The target is an SRPBCC family protein from Chloroflexota, possibly a single domain of it: MKTATFTYDIHATCPREKAQKMLSEFSQHSQIHPLIMKVETAPPPPDVLRRYWITDRLKWGIFTFNIRYRADILRVSDEEILTEACQSPRTTVRNHTTLSESGGETHIHVEMTLTAPDLLFDYAFSQAQTAHLEMARRIKTTLENPKI

The starting design is an 80-residue minibinder: NSSLKSYGVSKRALYLFLSNFPPKVRKKLLEFLEKEEKGEVEEENLTEEEKEVREILRFIYRVLSGGTAEAFPFYLAYKQ

Here is the predicted structure of the unmutated complex.
Amino acid sequence: MKTATFTYDIHATCPREKAQKMLSEFSQHSQIHPLIMKVETAPPPPDVLRRYWITDRLKWGIFTFNIRYRADILRVSDEEILTEACQSPRTTVRNHTTLSESGGETHIHVEMTLTAPDLLFDYAFSQAQTAHLEMARRIKTTLENPKI
Amino acid sequence: NSSLKSYGVSKRALYLFLSNFPPKVRKKLLEFLEKEEKGEVEEENLTEEEKEVREILRFIYRVLSGGTAEAFPFYLAYKQ
């Protein structure tokens, strides 16, 4: 098993409350995650605030298939969002997001911690970094859209 | 130790799916499949890497048999 963290930052012209609501509400994530087909809620255990089952549709070479995984909201405040997604085999992604506002701009700082089996780690970590760079652009664009 | 052999999956579909993996991962998957077909896998003596390989193979078989997988062998990051 290996563990490593990468970080990224988003600067969006929006109120902090708008960013906090969007990032903490997984039912709205289909607007920023192009692969998500379905988000289902589930009863959380005592140490989890909200539990979701997410179904993604992936294309990989000539194959198209669905993958279902668990995503948990662990902590939410005005300035902090902590989430954890769990995947097989023994893969977890912990997202620690902090929010601050200055001069009409919200700064979103994201720390992504990946734990995965040794054989998969380098590939999974590289894929995570690439995907989150694109997701950061979508988050910014969505937050700056005046419709919300 | 549950059978990694068959959910009715053709070898051609399996090898085509394996070609999408990084070369290092694909090599380990193929080595384990060959060892298993020769009857050389001992369940009580699996290495950690061999346990990982078997979990990946179970994911592949579920996908190729048309099921929804509850496994993400290498994608916590969402593909575009």
């Amino acid at each position: 098993m290996k563990t490593a963290t990468f970080t990224y930052d988003i600067h969006a012209t929006c109120p902090r409350e708008k960013a906090q609501k969007m990032l903490s509400e997984f039912s709205q994530h289909s607007q920023i995650h192009p692969l998500i087909m379905k988000v289902e809620t589930a009863p959380p255990p005592p140490d989890v605030l909200r539990r979701y089952w997410i179904t993604d549709r992936l294309k990989w070479g000539i194959f198209t298939f669905n993958i279902r995984y668990r995503a948990d909201i662990l902590r939410v405040s005005d300035e902090e969002i902590l989430t954890e997604a769990c995947q097989s085999p023994r893969t977890t992604v912990r997202n620690h997001t902090t929010l601050s506002e200055s001069g009409g701009e919200t700064h979103i700082h994201v720390e992504m911690t990946l734990t995965a089996p040794d054989l998969l780690f380098d590939y999974a970590f590289s894929q995570a970094q690439t995907a989150h760079l694109e997701m950061a652009r979508r988050i910014k664009t969505t937050l700056e859209n005046p419709k919300i | 130790n549950s059978s990694l052999k068959s959910y009715g999956v053709s070898k051609r579909a399996l090898y085509l799916f394996l070609s999408n993996f990084p070369p290092k991962v694909r090599k380990k998957l193929l080595e384990f499949l060959e060892k298993e077909e020769k009857g050389e896998v001992e369940e009580e003596n699996l290495t950690e890497e061999e346990k990982e390989v078997r979990e990946i193979l179970r994911f592949i078989y579920r996908v190729l048999s048309g099921g929804t997988a509850e496994a993400f062998p290498f994608y916590l990051a969402y593909k575009q």

All structures and outcomes here are model predictions, and experiments might show something different.

The binder's second helix lays L16, F17 and N20 against the target's W60, I62, F63 and F65. Its third helix meets target L119, while its fourth runs from target R90 and L120 across to F65 and I67. A long tail follows, making backbone hydrogen bonds with target N66 and R68.

Swaps always name binder residues. Each variant is made from the reference, the best design so far, and its swaps are kept only if it comes out ahead.

The first variant combines F21E and E55L. Loop residue F21 rests on target W60, while E55, in the fourth helix, touches target P89 and forms a salt bridge with R90. How does it stack up against the reference on predicted binding? Behind it. E21 still meets W60 and L55 still meets P89, but the salt bridge is gone. That loss may hurt, as may placing a charge against tryptophan.

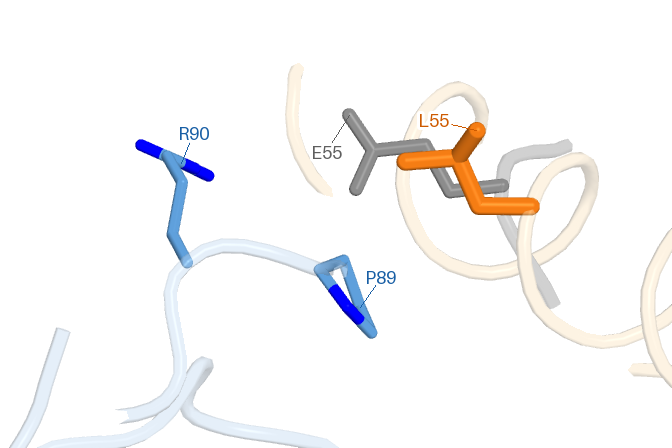
E55L beside target P89 and R90, with the old side chain gray, the new one orange and target residues blue. The close-ups each come from a single predicted structure, whose polar contacts are dashed; the text counts only contacts that most of the models share.

F21R and P22T alter neighboring loop residues that lie on target W60 and Y123, respectively. Does the modelled binder become less sticky? Yes, less sticky. The pose shifts, T22 keeps Y123, and R21 only grazes target W60, G61 and Y123. Both charged replacements for F21 have fared worse, suggesting that W60 prefers a nonpolar partner, though neither came alone.

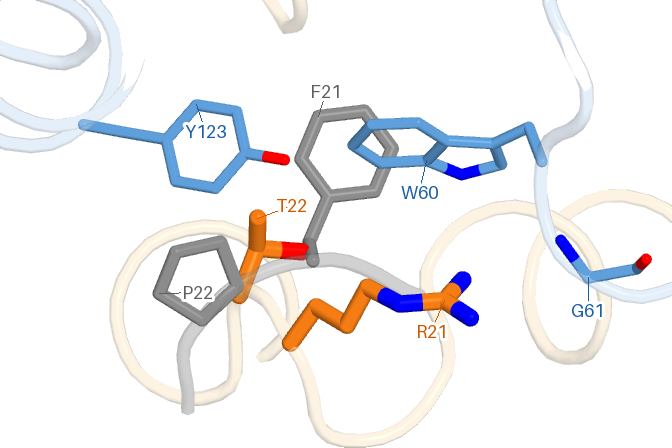
F21R and P22T near target W60, G61 and Y123, with the old binder laid onto the new pose.

In the fourth helix, E52 pairs with target R90 and touches P117, while F72 in the tail leans on target I67. How do E52R and F72I change predicted affinity? They probably lower it. No reliable bound arrangement emerges, so there are no new contacts to read. Repulsion between R52 and target R90 is plausible, but losing the ring at 72 could also matter.

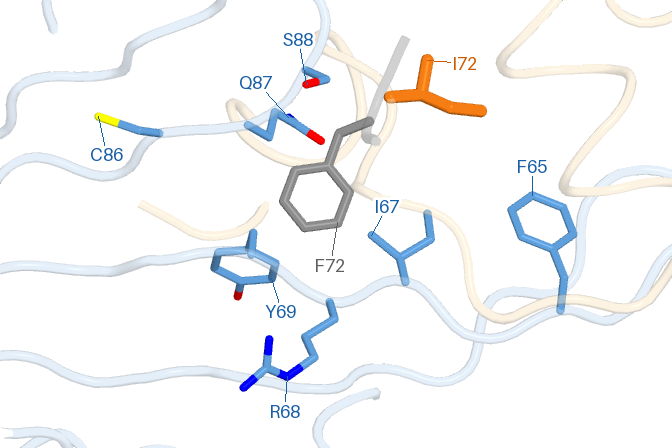
F72I with nearby target residues, including I67, R68 and Q87.

Y75P and A77S replace tail residues that both touch target Q127. Where does this variant stand on predicted binding? Roughly level. P75 merely brushes target Q87 and Q127, and S77 finds no lasting partner, so the original contacts seem to contribute little.

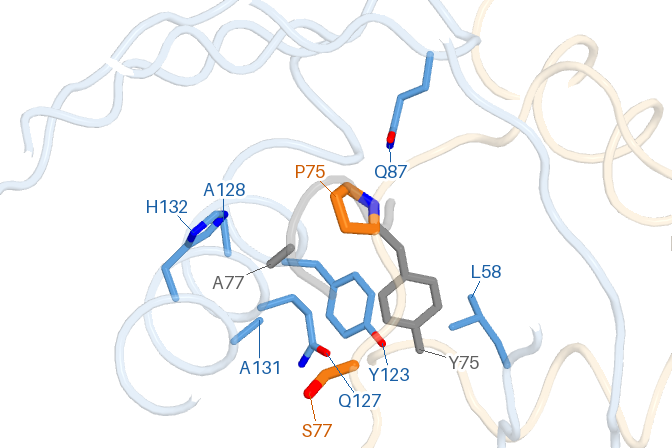
Y75P and A77S near target Q87, Y123 and Q127.

V25, in the third helix, sits against target L119, and A71, in the tail, against target S88. With V25I and A71G, is the binder predicted to lose stickiness? No, it becomes stickier, and this variant becomes the reference. I25 reaches target Y123 as well as L119, G71 forms a backbone hydrogen bond with target R68, and binder Y75 picks up target L35 and L58. The larger isoleucine may fill a nonpolar gap, and glycine may let the tail settle closer to the strand.

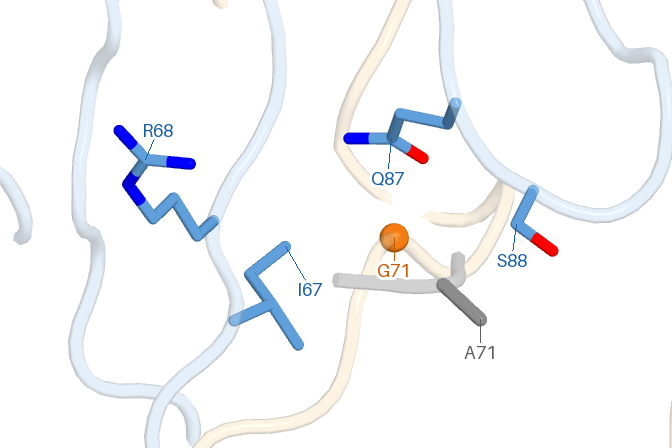
A71G beside target I67, R68, Q87 and S88.

At the start of the tail, G67 skims target N66, while Y75 now lies on target L35 and L58. What do G67N and Y75F do to predicted affinity? They probably leave it unchanged. N67 stays peripheral, F75 has no steady partner, and binder F59, P73 and F74 each lose a contact. The contacts do not explain why this costs so little.

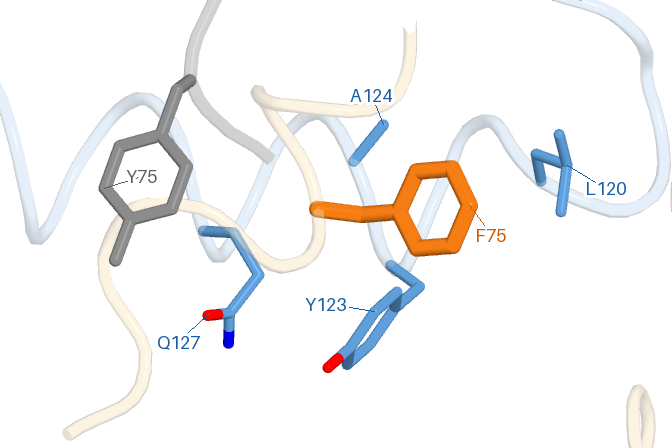
Y75F near target L120, Y123, A124 and Q127, with the old binder laid onto the new pose.

Next come E55D and Y78R. In this reference, E55 packs against target P89, and tail residue Y78 hardly reaches target A131 and E134. How does predicted binding compare? It is roughly level. The shorter D55 only grazes P89, and R78 takes up target L58 as binder Y75 leaves L35 and L58. The tail may simply be trading contacts.

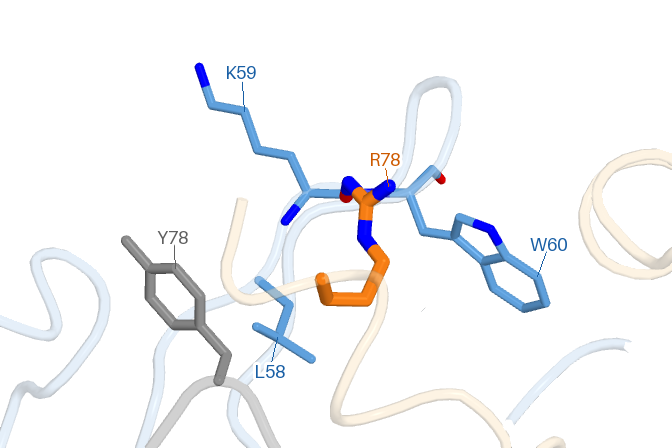
Y78R near target L58, K59 and W60, with the old binder laid onto the new pose.

Y78N changes that same lightly engaged tyrosine, and Q80L changes the last residue, which brushes target H132 and M135. Is the modelled binder less sticky? No, about equally sticky. N78 meets target A131, while L80 nestles against target F26, A71 and A85 and makes a backbone hydrogen bond to N95. Binder K79 also pairs with target D56. Pinning down a flexible end may cost as much as these contacts return.

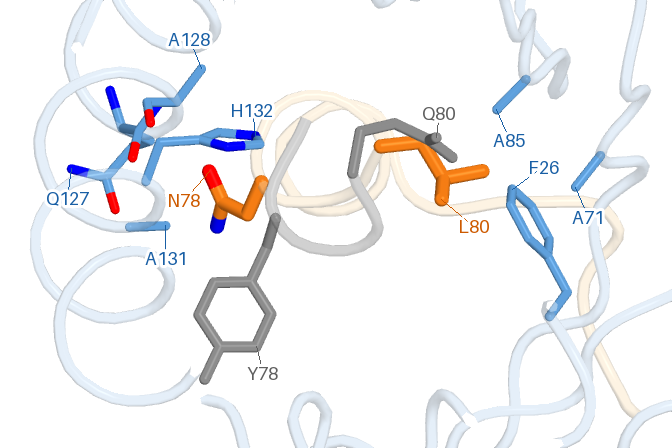
Q80L and Y78N with target residues including F26, A71, A85 and A131.

F17, in the second helix, contacts the target's aromatic W60, F63 and F65, and G71 bonds to the backbone of target R68. How do F17W and G71Q affect predicted affinity? They probably lower it. W17 keeps the same partners, while Q71 exchanges the backbone bond for contact with target Q87 and S88. Binder P73 also leaves target L120. The lost bond or crowding by tryptophan could be responsible.

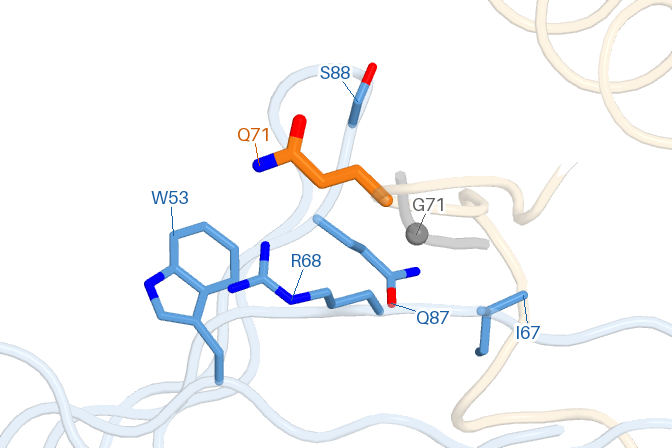
G71Q beside target R68, Q87 and S88.

A69L and G71Y enlarge tail residues that hold the target's strand through backbone hydrogen bonds, A69 with N66 and R68, and G71 with R68. How does this variant rank on predicted binding? Behind the reference. The bonds survive, L69 adds target F65, and Y71 adds Q87 and S88, although binder T68 loses target N66. The contacts offer no clear cause, but bulk here may strain the tail.

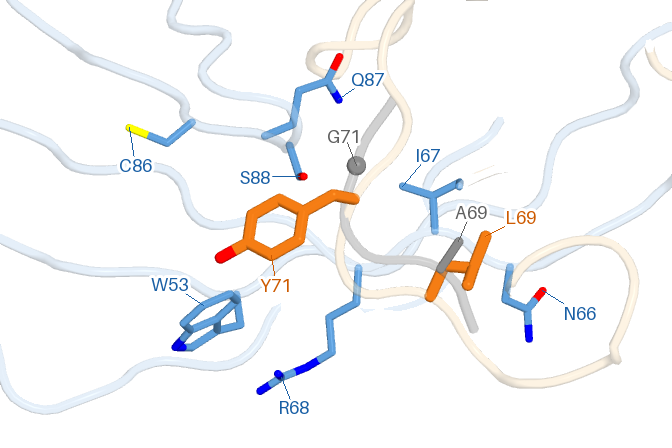
G71Y and A69L along target N66, I67 and R68, with Q87 and S88 nearby.

N20, in the second helix, lies against target W60 and hydrogen bonds to its backbone, while tail residue P73 touches target L120 and A124. Do N20F and P73Q reduce predicted stickiness? No, it stays about equal. In a shifted pose, F20 covers target W60, G61 and F63, and Q73 hydrogen bonds with target D56, Y69 and Q87. These gains may be offset by losing the N20 bond and the contacts of binder F74 with target W60 and Y123.

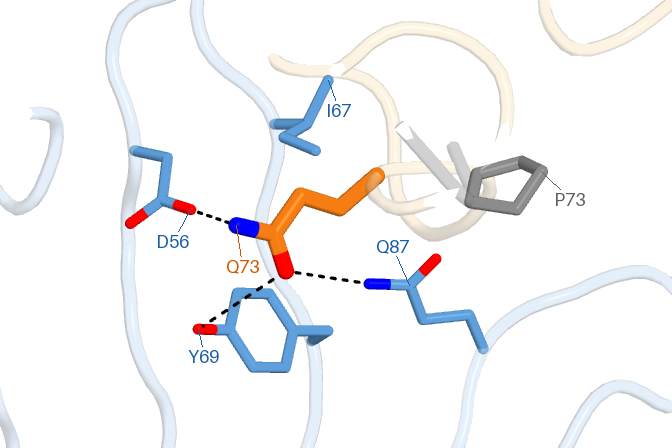
P73Q among target D56, I67, Y69 and Q87, with the old binder laid onto the new pose.

In the reference, E52 touches target P117 without a salt bridge, and A69 bonds to the backbone of target N66 and R68. How do E52D and A69P change predicted affinity? They probably raise it by a large margin, making this the new reference. D52 forms a salt bridge with target R90 and fits against P89 and P117, and binder I56 gains P89 too. P69 keeps only the R68 bond. The shorter acid may seat the helix more snugly, while proline may stiffen the tail in a useful shape.

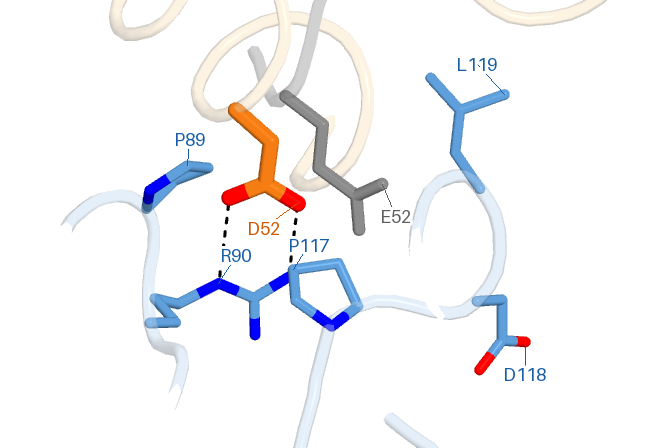
E52D beside target P89, R90 and P117.

D52E restores the longer acid where aspartate meets target P89, R90 and P117, and A77P changes a tail residue that skims target L35 and K59. Where does predicted binding land? Behind the reference. E52 keeps P117 and bonds to the backbone of target L119, but leaves P89 and R90. Binder E55 takes over the salt bridge, I56 loses P89, and P77 just brushes target Q127. This points toward aspartate at 52, though the added proline clouds the comparison.

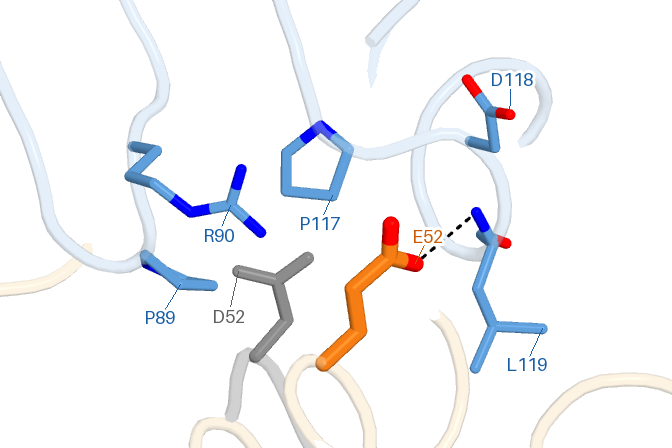
D52E near target P89, R90, P117 and L119.

In the tail, E70 hovers near target W53, R68 and S88, and Y75 now lies along target Q127, A128, A131 and H132. With E70R and Y75F, does the modelled binder become less sticky? No, about equally sticky. R70 rests on target W53, F75 moves to W60, and binder F74 picks up target Q127. Again, the tail appears to have interchangeable resting places.

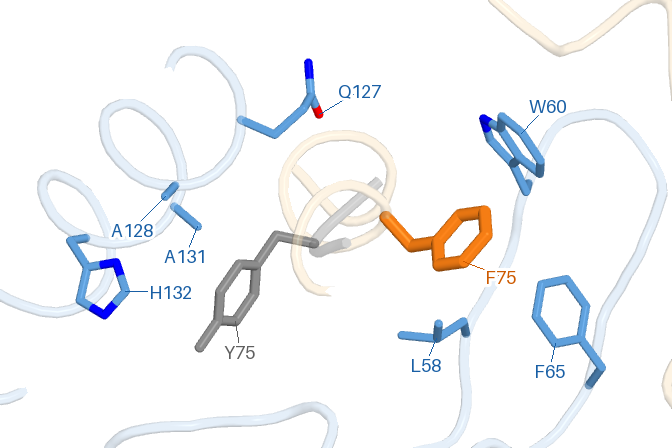
Y75F with target W60, Q127, A131 and H132.

I56, in the fourth helix, contacts target P89 and L120, whereas A77 only skims target L35 and K59. What do I56L and A77Y do to predicted affinity? They probably leave it unchanged. L56 barely reaches L120, while Y77 lodges against target H33, Y69 and A131 and hydrogen bonds to Y69. A gain in the tail could be masking a loss in the helix.

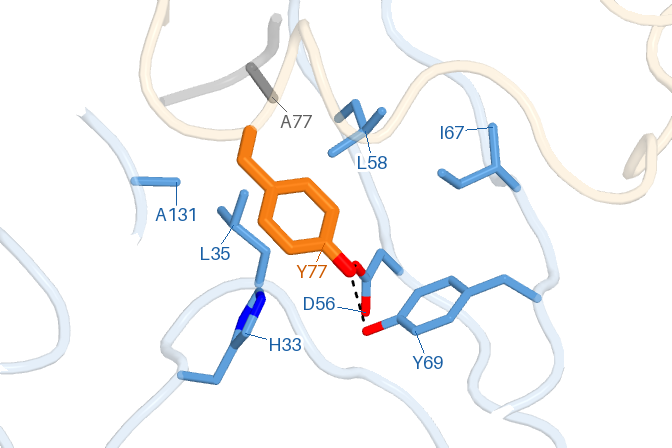
A77Y among target residues including H33, Y69 and A131.

L16M changes a second-helix residue lying on target F63, and K79N a tail residue that grazes target Q127. How does the variant stack up on predicted binding? Roughly level. M16 touches target I62 and F63, and N79 has no regular partner. Methionine likely serves as an adequate nonpolar substitute.

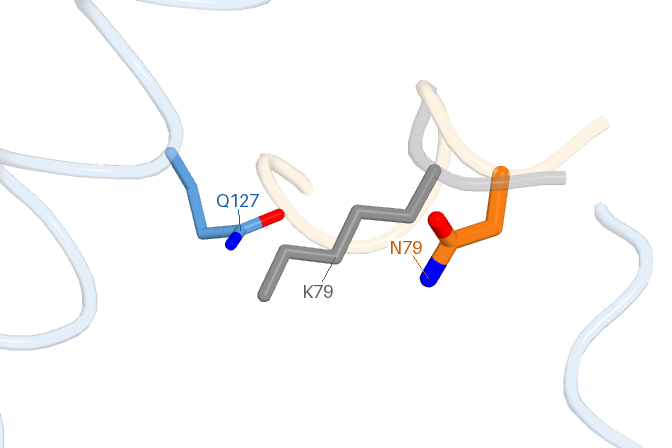
K79N near target Q127.

F17 sits among target W60, F63 and F65, and I25 spans target L119, L120 and Y123. Do F17Y and I25A make the binder less sticky in the model? Yes, less sticky. Y17 keeps the aromatic partners, but A25 reaches only L119, although binder F74 picks up L120. Alanine probably leaves a gap, and tyrosine's hydroxyl may be unwelcome in such nonpolar surroundings.

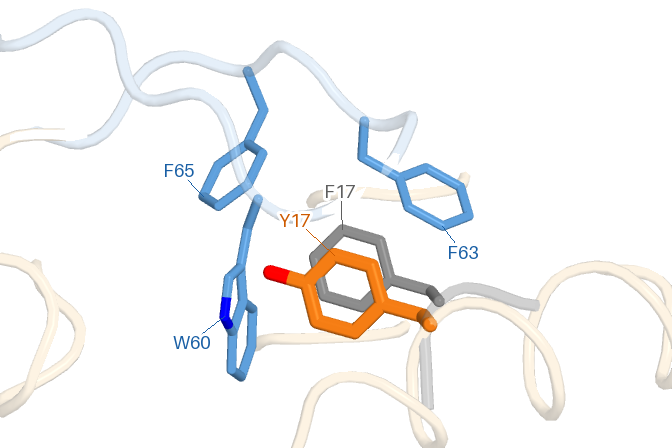
F17Y among target W60, F63 and F65.

In the fourth helix, E48 lies at the fringe of target R90, and L64 rests on target F63. How do E48A and L64D change predicted affinity? They probably lower it. A48 remains marginal, while D64 has no stable contact. Putting a charge in place of the leucine that covered F63 is the likelier cause, though a lost attraction to R90 may contribute.

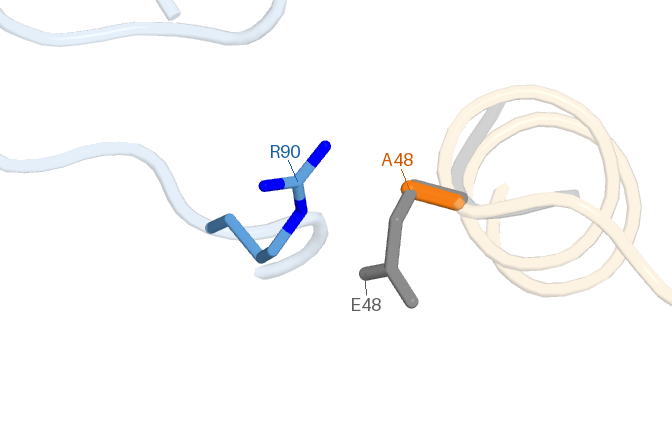
E48A near target R90.

The best design overall carries V25I, E52D, A69P and A71G, and is predicted to bind far better than the start, with a confidently modelled interface: NSSLKSYGVSKRALYLFLSNFPPKIRKKLLEFLEKEEKGEVEEENLTEEEKDVREILRFIYRVLSGGTPEGFPFYLAYKQ

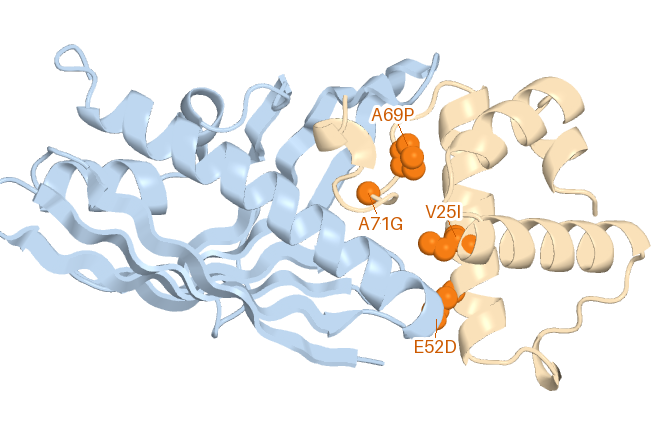
The final complex, with the target pale blue, the binder pale orange and side chains that differ from the start as orange spheres.

Because swaps came in pairs, what this target wants is inferred. The predictions favor nonpolar cover for its W60, F63 and F65, supplied by binder F17, F21 and L64, with support from L16, F59 and V63. They favor isoleucine at binder position 25 against target L119, L120 and Y123, and a short acid at 52 that reaches target R90 while I56 sits on P89. Along target R68, they favor proline at binder position 69 and glycine at 71, both bonding through the backbone.

The predictions argue against charges at binder positions 21 and 64, a positive charge at 52, larger rings at 17, alanine at 25 and bulky side chains at 71. Binder positions 73 to 80 are largely tolerant, but new contacts there bring no clear predicted gain.